# Side-chain replacements in a minibinder for an N-acetyltransferase

The target is an N-acetyltransferase from Sphaerotilaceae.

Target sequence: MNPPVQHNPDQNRFECSLQGALALCQYRRRDGGVDFVHTEVPEALSGQGVAAAMVRQALEWARSEGLSVRPLCSYVASYMRRHPETQDLLERGA

Starting binder: MKSIKDFEKKLKKMSKKEAKAFAAKFKTLDDFYDFMFNNYKDAKAPEFEKKIDKMWKELKKKAQ

Modelled complex:
């Protein structure tokens, strides 16, 4: 089952609302780039693939927009290390 | 909050039945990382990635 991920550009985040709880992956736009600054998954949603689904969609979006990525939160940084195909998105010096 | 060492001890004590039930919560390694990051304070440090990967393999092997 794929978690229902929504992009909320007005609040600069990807989110998943499920089982009455909200998970989020927060970003900040920069000129030509994006910083992923905070990833939060409530305990109730832990272990259901929610964080990975949000990060995957966020990185796909960054690629489609031509944005370089700085993974400033630990979850996104770890995800990109485990998924080498995402590493071409890394901003130089990131 | 518990440490990765606490989980490692718990994993070593799991029976095959317990390991099957626990492993069923995780479809992928990514799901296991999500669990570890949410439940163990030291899991976010990059130097523990090899240990997390090893524990995932051990869990899957026990659950077979």
């Amino acid at each position: 089952m794929n978690p229902p991920v929504q992009h909320n550009p007005d609040q600069n985040r990807f989110e998943c609302s499920l089982q009455g709880a909200l998970a989020l992956c927060q970003y900040r736009r920069r000129d030509g780039g994006v910083d992923f600054v905070h990833t939060e998954v409530p305990e109730a949603l832990s272990g259901q693939g929610v964080a990975a689904a949000m990060v995957r969609q966020a990185l796909e979006w960054a690629r489609s927009e031509g944005l370089s990525v700085r993974p400033l939160c630990s979850y996104v940084a770890s995800y990109m290390r485990r998924h080498p195909e995402t590493q071409d998105l890394l901003e130089r010096g990131a | 909050m518990k440490s990765i060492k606490d989980f490692e001890k718990k994993l070593k004590k799991m029976s095959k039945k317990e390991a099957k039930a626990f492993a069923a919560k995780f479809k992928t390694l990514d799901d296991f990382y999500d669990f570890m990051f949410n439940n163990y304070k030291d899991a976010k440090a990059p130097e523990f990635e090899k240990k997390i990967d090893k524990m995932w393999k051990e869990l899957k092997k026990k659950a077979q």

All structures and binding effects described here were predicted by computation, not measured in a laboratory.

## Variant 1: Asp30 to Tyr, Glu49 to Arg

Replacing binder Asp30 with Tyr and Glu49 with Arg gave a far poorer predicted binder than the starting design, which remained the reference. The variant could not be placed reliably on the target. Asp30, in helix 3, had formed a salt bridge with target Arg82, and Glu49, in helix 4, one with target Arg81. Losing either charge pair could explain the result.

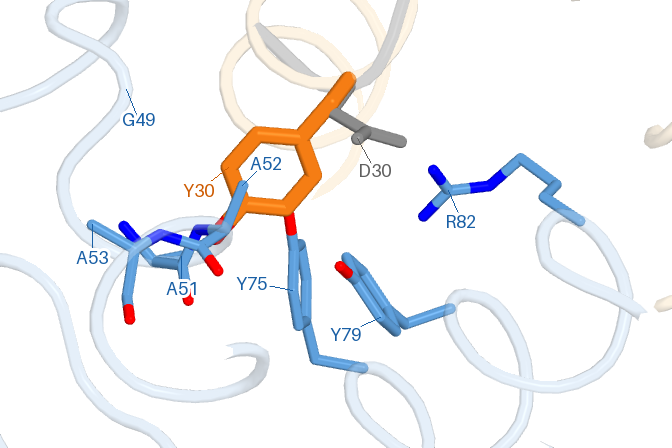
Asp30 to Tyr overlaid on the earlier pose near target Tyr79 and Arg82, with the old side chain gray, the new one orange and target residues blue. Each close-up shows one of several predicted models, with close polar atoms joined by dashes; the text follows the consensus of the predictions, so the two can differ.

## Variant 2: Asp34 to Glu

Changing Asp34 to Glu in binder helix 3 raised predicted affinity. Both side chains hydrogen-bonded to the backbone of target Gly47 and lay against Ala51, but Glu also reached target Val41. Its extra methylene probably improved the fit while preserving the carboxylate. This variant became the reference.

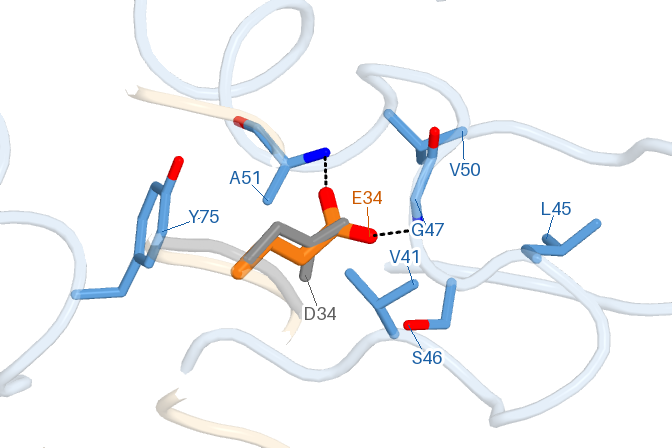
Asp34 to Glu beside target Val41, Gly47 and Ala51.

## Variant 3: Phe26 to Met

With Met replacing Phe26 in a binder loop, the ranking was essentially unchanged. Phe had no consistent target contact in this reference, and Met only grazed target Gly47, so neither seemed to contribute much. Phe26 was kept.

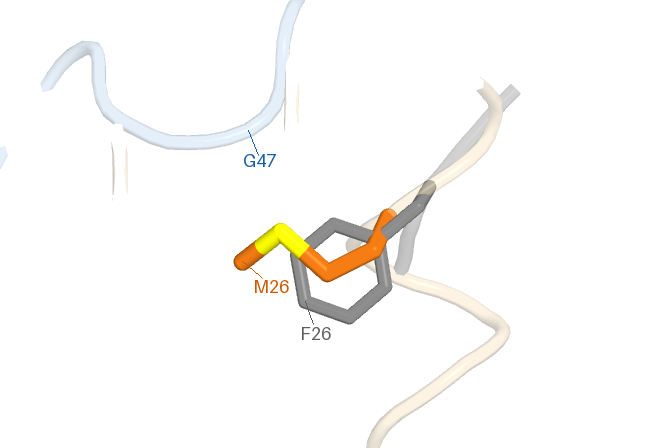
Phe26 to Met near target Gly47.

## Variant 4: Glu34 to Ile

Binder Glu34 to Ile ranked worse and was dropped. Ile still lay against target Val41 and Ala51 and added Tyr75, but its hydrocarbon side chain could not hydrogen-bond to the Gly47 backbone. The added packing apparently did not make up for that.

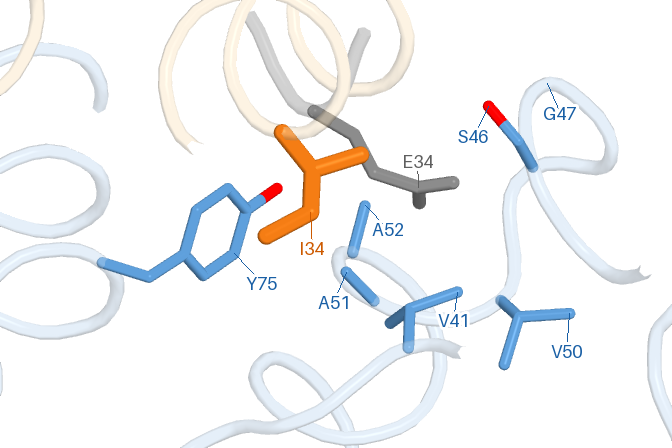
Glu34 to Ile among target Val41, Gly47, Ala51 and Tyr75.

## Variant 5: Phe37 to Thr, Glu49 to Ile

Predicted affinity was much lower with binder Phe37 changed to Thr and Glu49 to Ile, and no dependable binding arrangement emerged. Phe37, in helix 3, had covered target Ser74, Tyr75 and Ser78, a surface Thr is probably too small to span. Ile also ruled out the salt bridge to target Arg81, so the blame could not be divided. The reference stood.

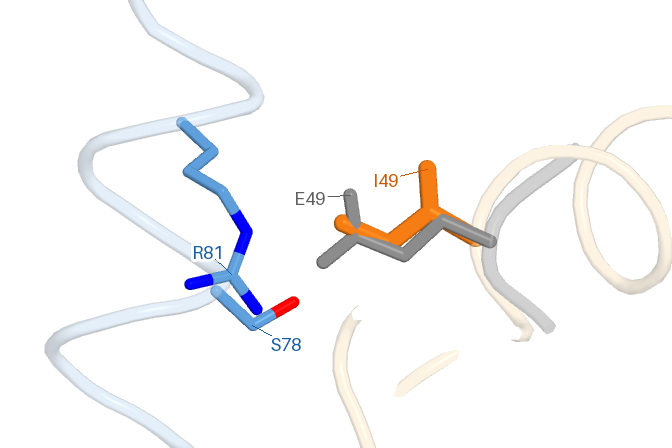
Glu49 to Ile overlaid on the earlier pose beside target Ser78 and Arg81.

## Variant 6: Asp31 to Ala, Pro46 to Ala

Replacing both Asp31 in binder helix 3 and Pro46 in helix 4 with Ala produced a better predicted binder, the new reference. Ala31 gave up a hydrogen bond to the backbone of target Gly49 and only brushed the Gly47–Gly49 loop. Ala46 touched target Arg81 more lightly than Pro had.

Meanwhile, binder Glu34 gained hydrogen bonds to the backbone of target Gln48 and Gly49, and binder Phe26 settled against target Gly47. Removing a neighboring carboxylate may have let Glu34 engage the loop more fully, though this variant could not separate the two replacements.

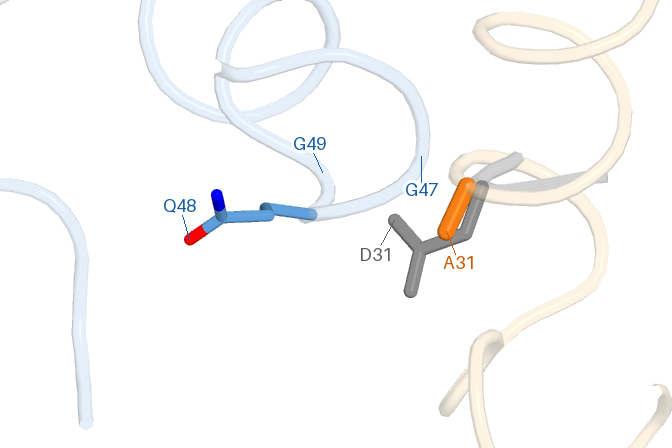
Asp31 to Ala facing target Gly47, Gln48 and Gly49.

## Variant 7: Phe26 to Trp

Binder Phe26 to Trp ranked far worse and was discarded. Both rings rested on target Gly47, while elsewhere binder Lys44 lost contact with target Ser74, and binder Glu49 shifted its packing from target Arg81 to Ser78. The bulkier ring may have nudged the binder, but the contacts did not clearly explain so large a drop.

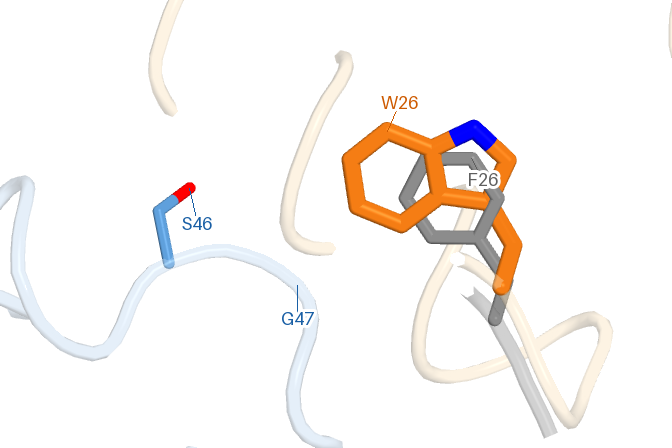
Phe26 to Trp next to target Ser46 and Gly47.

## Variant 8: Asp30 to His

Changing binder Asp30 to His alone sharply lowered predicted affinity, leaving the binder's placement uncertain. Besides its salt bridge to target Arg82, Asp30 had packed against Ala52 and Tyr79 and hydrogen-bonded to His83, with a backbone-mediated bond to Tyr75. His is larger and lacks the negative charge, so this site probably needs a compact acid. Asp30 stayed.

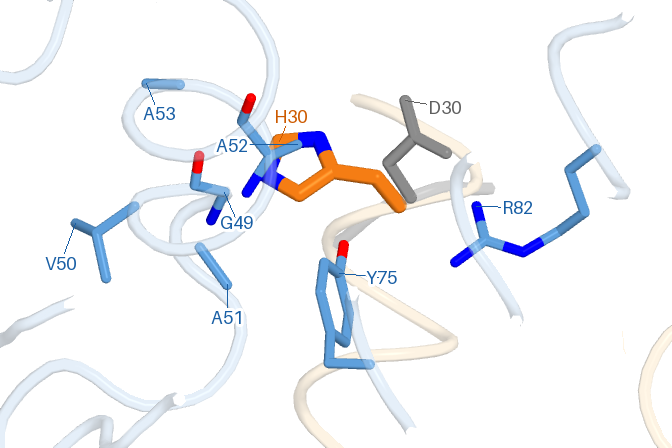
Asp30 to His overlaid on the earlier pose near target Ala52, Tyr75 and Arg82.

## Variant 9: Glu34 to Asp

Returning binder Glu34 to Asp made a much poorer predicted binder, so Glu was retained. Glu had hydrogen-bonded along the target backbone from Gly47 through Ala51, where a loop enters a helix. Asp bonded to Val50, Ala51 and Ala52 instead, and lost the packing on Val41. The first turn of a helix exposes backbone NH groups that suit a carboxylate, but Asp seemed too short to engage the preceding loop as well.

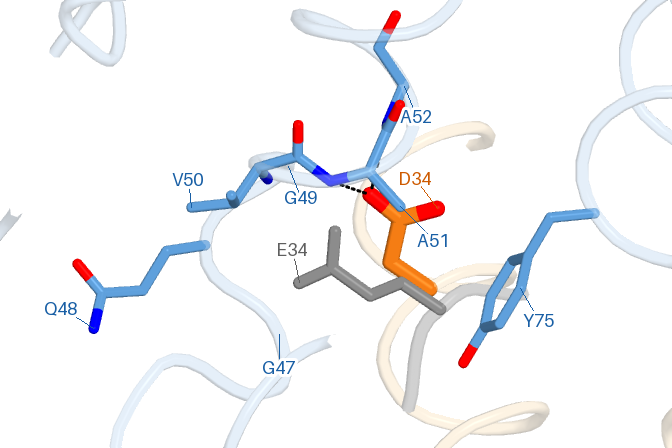
Glu34 to Asp along target Gly47 through Ala52.

## Variant 10: Asp30 to Tyr, Phe37 to Tyr

With Tyr replacing both binder Asp30 and Phe37, the design ranked far below the reference and had no trustworthy docked position. Losing the Asp30 salt bridge to target Arg82 might have been enough, given the His result. Whether the target's Ser74, Tyr75 and Ser78 surface could accept an added hydroxyl remained unknown. Neither replacement was kept.

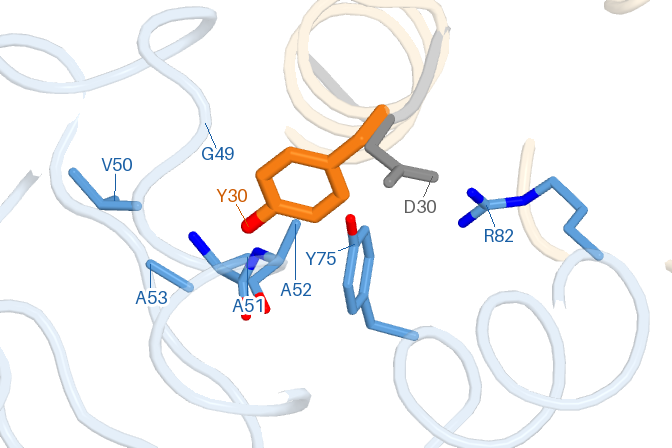
Asp30 to Tyr overlaid on the earlier pose near target Ala52, Tyr75 and Arg82.

## Variant 11: Ala31 to Pro, Glu34 to Ala

Binder Ala31 to Pro together with Glu34 to Ala gave far lower predicted affinity, and the reference held. No convincing complex was modelled. Ala34 had no carboxylate for the target backbone from Gly47 to Ala51, and Pro31 may have distorted binder helix 3 beside that same loop. Either could have been responsible.

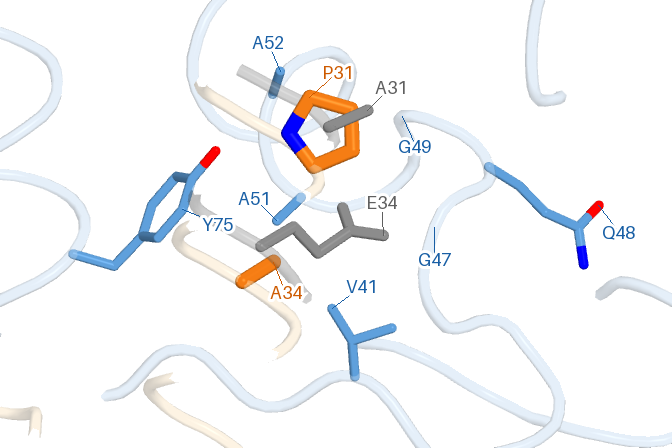
Ala31 to Pro and Glu34 to Ala near target Val41, Gly47, Gly49 and Ala51.

## Variant 12: Lys41 to Glu, Glu49 to Trp

The variant combining binder Lys41 to Glu with Glu49 to Trp ranked better and became the reference. Position 41, in a loop, made no lasting target contact with either residue. Glu49 had a salt bridge to target Arg81 and a hydrogen bond to Ser78, whereas Trp lay across Ala77, Ser78 and Arg81.

Binder Tyr33 also gained packing on target Ser78, which binder Phe37 lost, and a hydrogen bond to Arg81. Binder Leu29 reached target Arg82. A broad indole can suit an arginine's flat guanidinium and aliphatic stem, but a contribution from Glu41 could not be excluded.

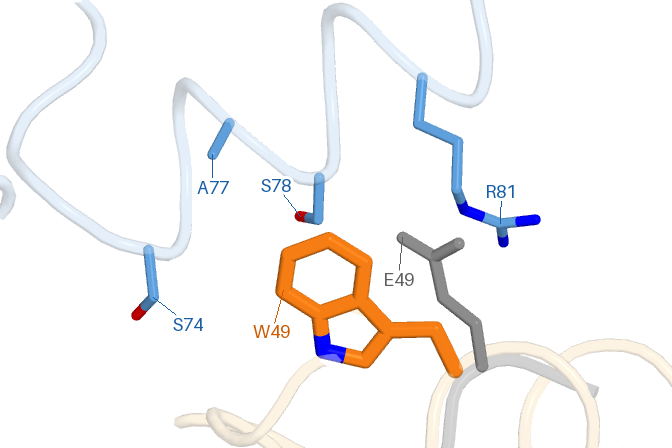
Glu49 to Trp against target Ala77, Ser78 and Arg81.

## Variant 13: Tyr33 to Glu, Asn39 to Leu

Replacing Tyr33 with Glu and Asn39 with Leu, both in binder helix 3, gave a far poorer predicted binder whose position was unresolved. Tyr33 had packed against target Ser78 and Arg82 and hydrogen-bonded to Arg81, while Asn39 only skimmed target Ser46. Losing the ring seemed the likelier cause, even though Glu offered a complementary charge. The pair was dropped.

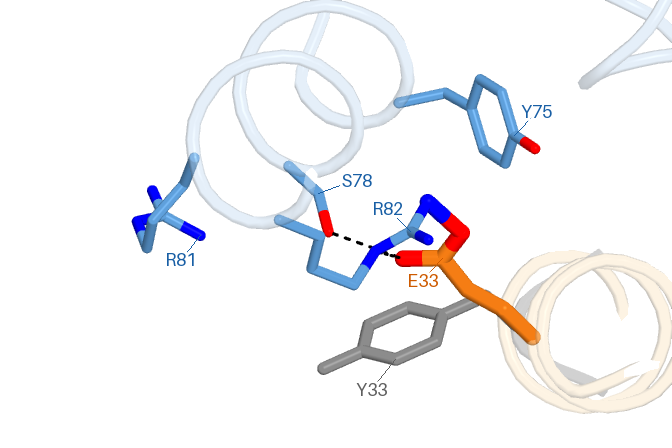
Tyr33 to Glu near target Ser78, Arg81 and Arg82.

## Variant 14: Tyr33 to Leu

Binder Tyr33 to Leu on its own ranked far worse, again without a reliable complex. Leu is hydrophobic but has neither a flat ring to lay against target Ser78 and Arg82 nor a hydroxyl for Arg81. One or both features probably mattered, and Tyr33 stayed.

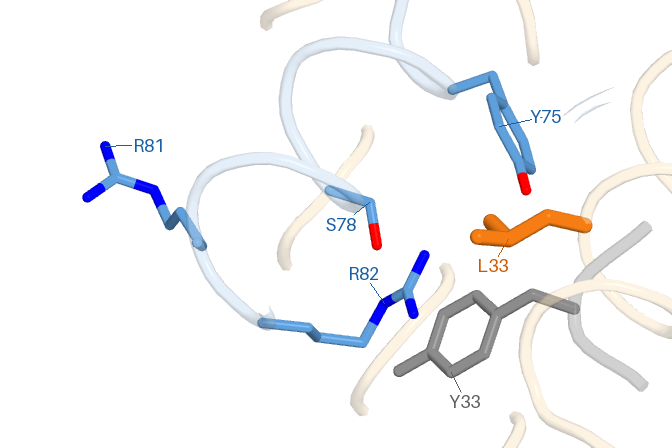
Tyr33 to Leu near target Ser78, Arg81 and Arg82.

## Variant 15: Glu34 to Asp, Trp49 to Glu

Predicted affinity fell steeply when binder Glu34 went back to Asp and Trp49 back to Glu, leaving the reference unchanged. Asp34 gained a hydrogen bond to target Tyr75 but lost those to the Gly47–Gly49 backbone. Glu49 restored the salt bridge to target Arg81 and gave up packing on Ala77. Asp34 alone had already been costly, so the effect of removing Trp could not be judged.

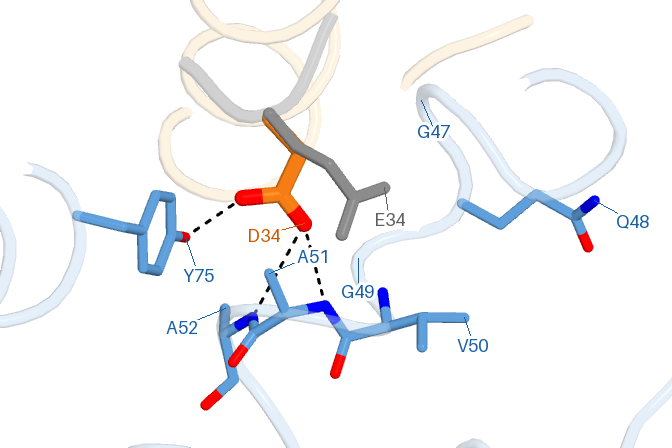
Glu34 to Asp beside target Gly47 through Ala52 and Tyr75.

## Variant 16: Phe26 to Thr

Binder Phe26 to Thr was a better predicted binder and took over as the reference. Where Phe had rested on target Gly47, Thr hydrogen-bonded to its backbone. Binder Glu34 gained packing on target Gly47, and binder Asp30 on target His83. Considering the Met and Trp results, this exposed stretch of backbone seemed to favor a small polar partner over hydrophobic bulk.

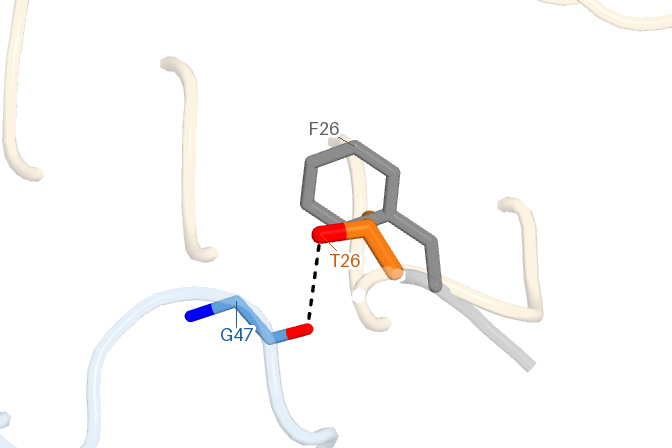
Phe26 to Thr at target Gly47.

## Variant 17: Ala31 to Asp

Restoring Asp in place of binder Ala31 ranked far worse and was not carried forward. Asp only glanced off target Gly47, while binder Thr26 lost its hydrogen bond to that residue and binder Glu34 its packing there. A second acid beside Glu34 probably disturbed the fit to the loop. This suggested that Ala31 had contributed to the gain in variant 6.

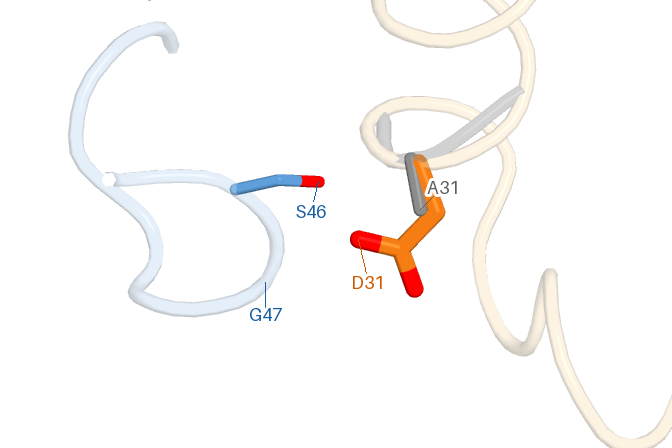
Ala31 to Asp near target Ser46 and Gly47, with the old binder overlaid on the new pose.

## Variant 18: Asp30 to Asn, Asp53 to Gln

Changing binder Asp30 to Asn and Asp53 to Gln gave much lower predicted affinity and no credible placement on the target. Asp30 had paired with target Arg82, and Asp53, in helix 4, with target Arg81. Amides can hydrogen-bond but cannot form salt bridges, so charge probably mattered at one or both sites. The reference was retained.

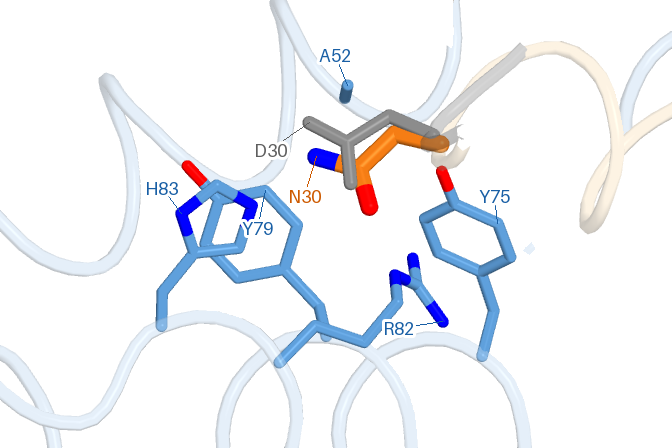
Asp30 to Asn overlaid on the earlier pose near target Tyr79, Arg82 and His83.

## The final design

Variant 16 was the best overall, ranking far better than the start with a confidently predicted interface. It carried Phe26 to Thr, Asp31 to Ala, Asp34 to Glu, Lys41 to Glu, Pro46 to Ala and Glu49 to Trp.

Final binder: MKSIKDFEKKLKKMSKKEAKAFAAKTKTLDAFYEFMFNNYEDAKAAEFWKKIDKMWKELKKKAQ

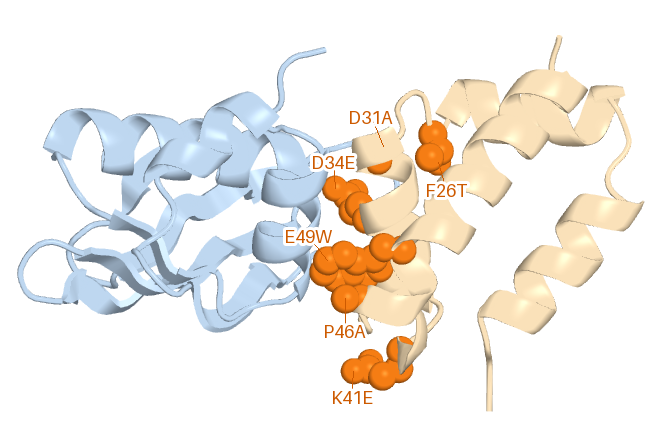
The final complex, with the target pale blue, the binder pale orange and side chains that differ from the start as orange spheres.

## What this target wants from a binder

At the target's Gly47–Ala51 segment, the predictions favor partners for the backbone. Binder position 34 does best with Glu, which has both the carboxylate and the reach. Small residues suit its surroundings, with Thr at 26 and Ala at 31. Binder Asn38 adds hydrogen bonds to target Val41 and Ser46, though it was never varied.

Along the target helix bearing Arg81 and Arg82, the predictions favor acids combined with aromatic rings. Binder Asp30 and Tyr33 have the clearest support, since single replacements at each were very costly. Binder Phe37 covers target Ser74 and Tyr75, while binder Trp49 and Asp53 engage target Arg81, but these three were only tested in pairs.

The modelled results argue against Trp at binder position 26, Asp at 31, Asp or Ile at 34, replacing Asp30, and giving up Tyr33.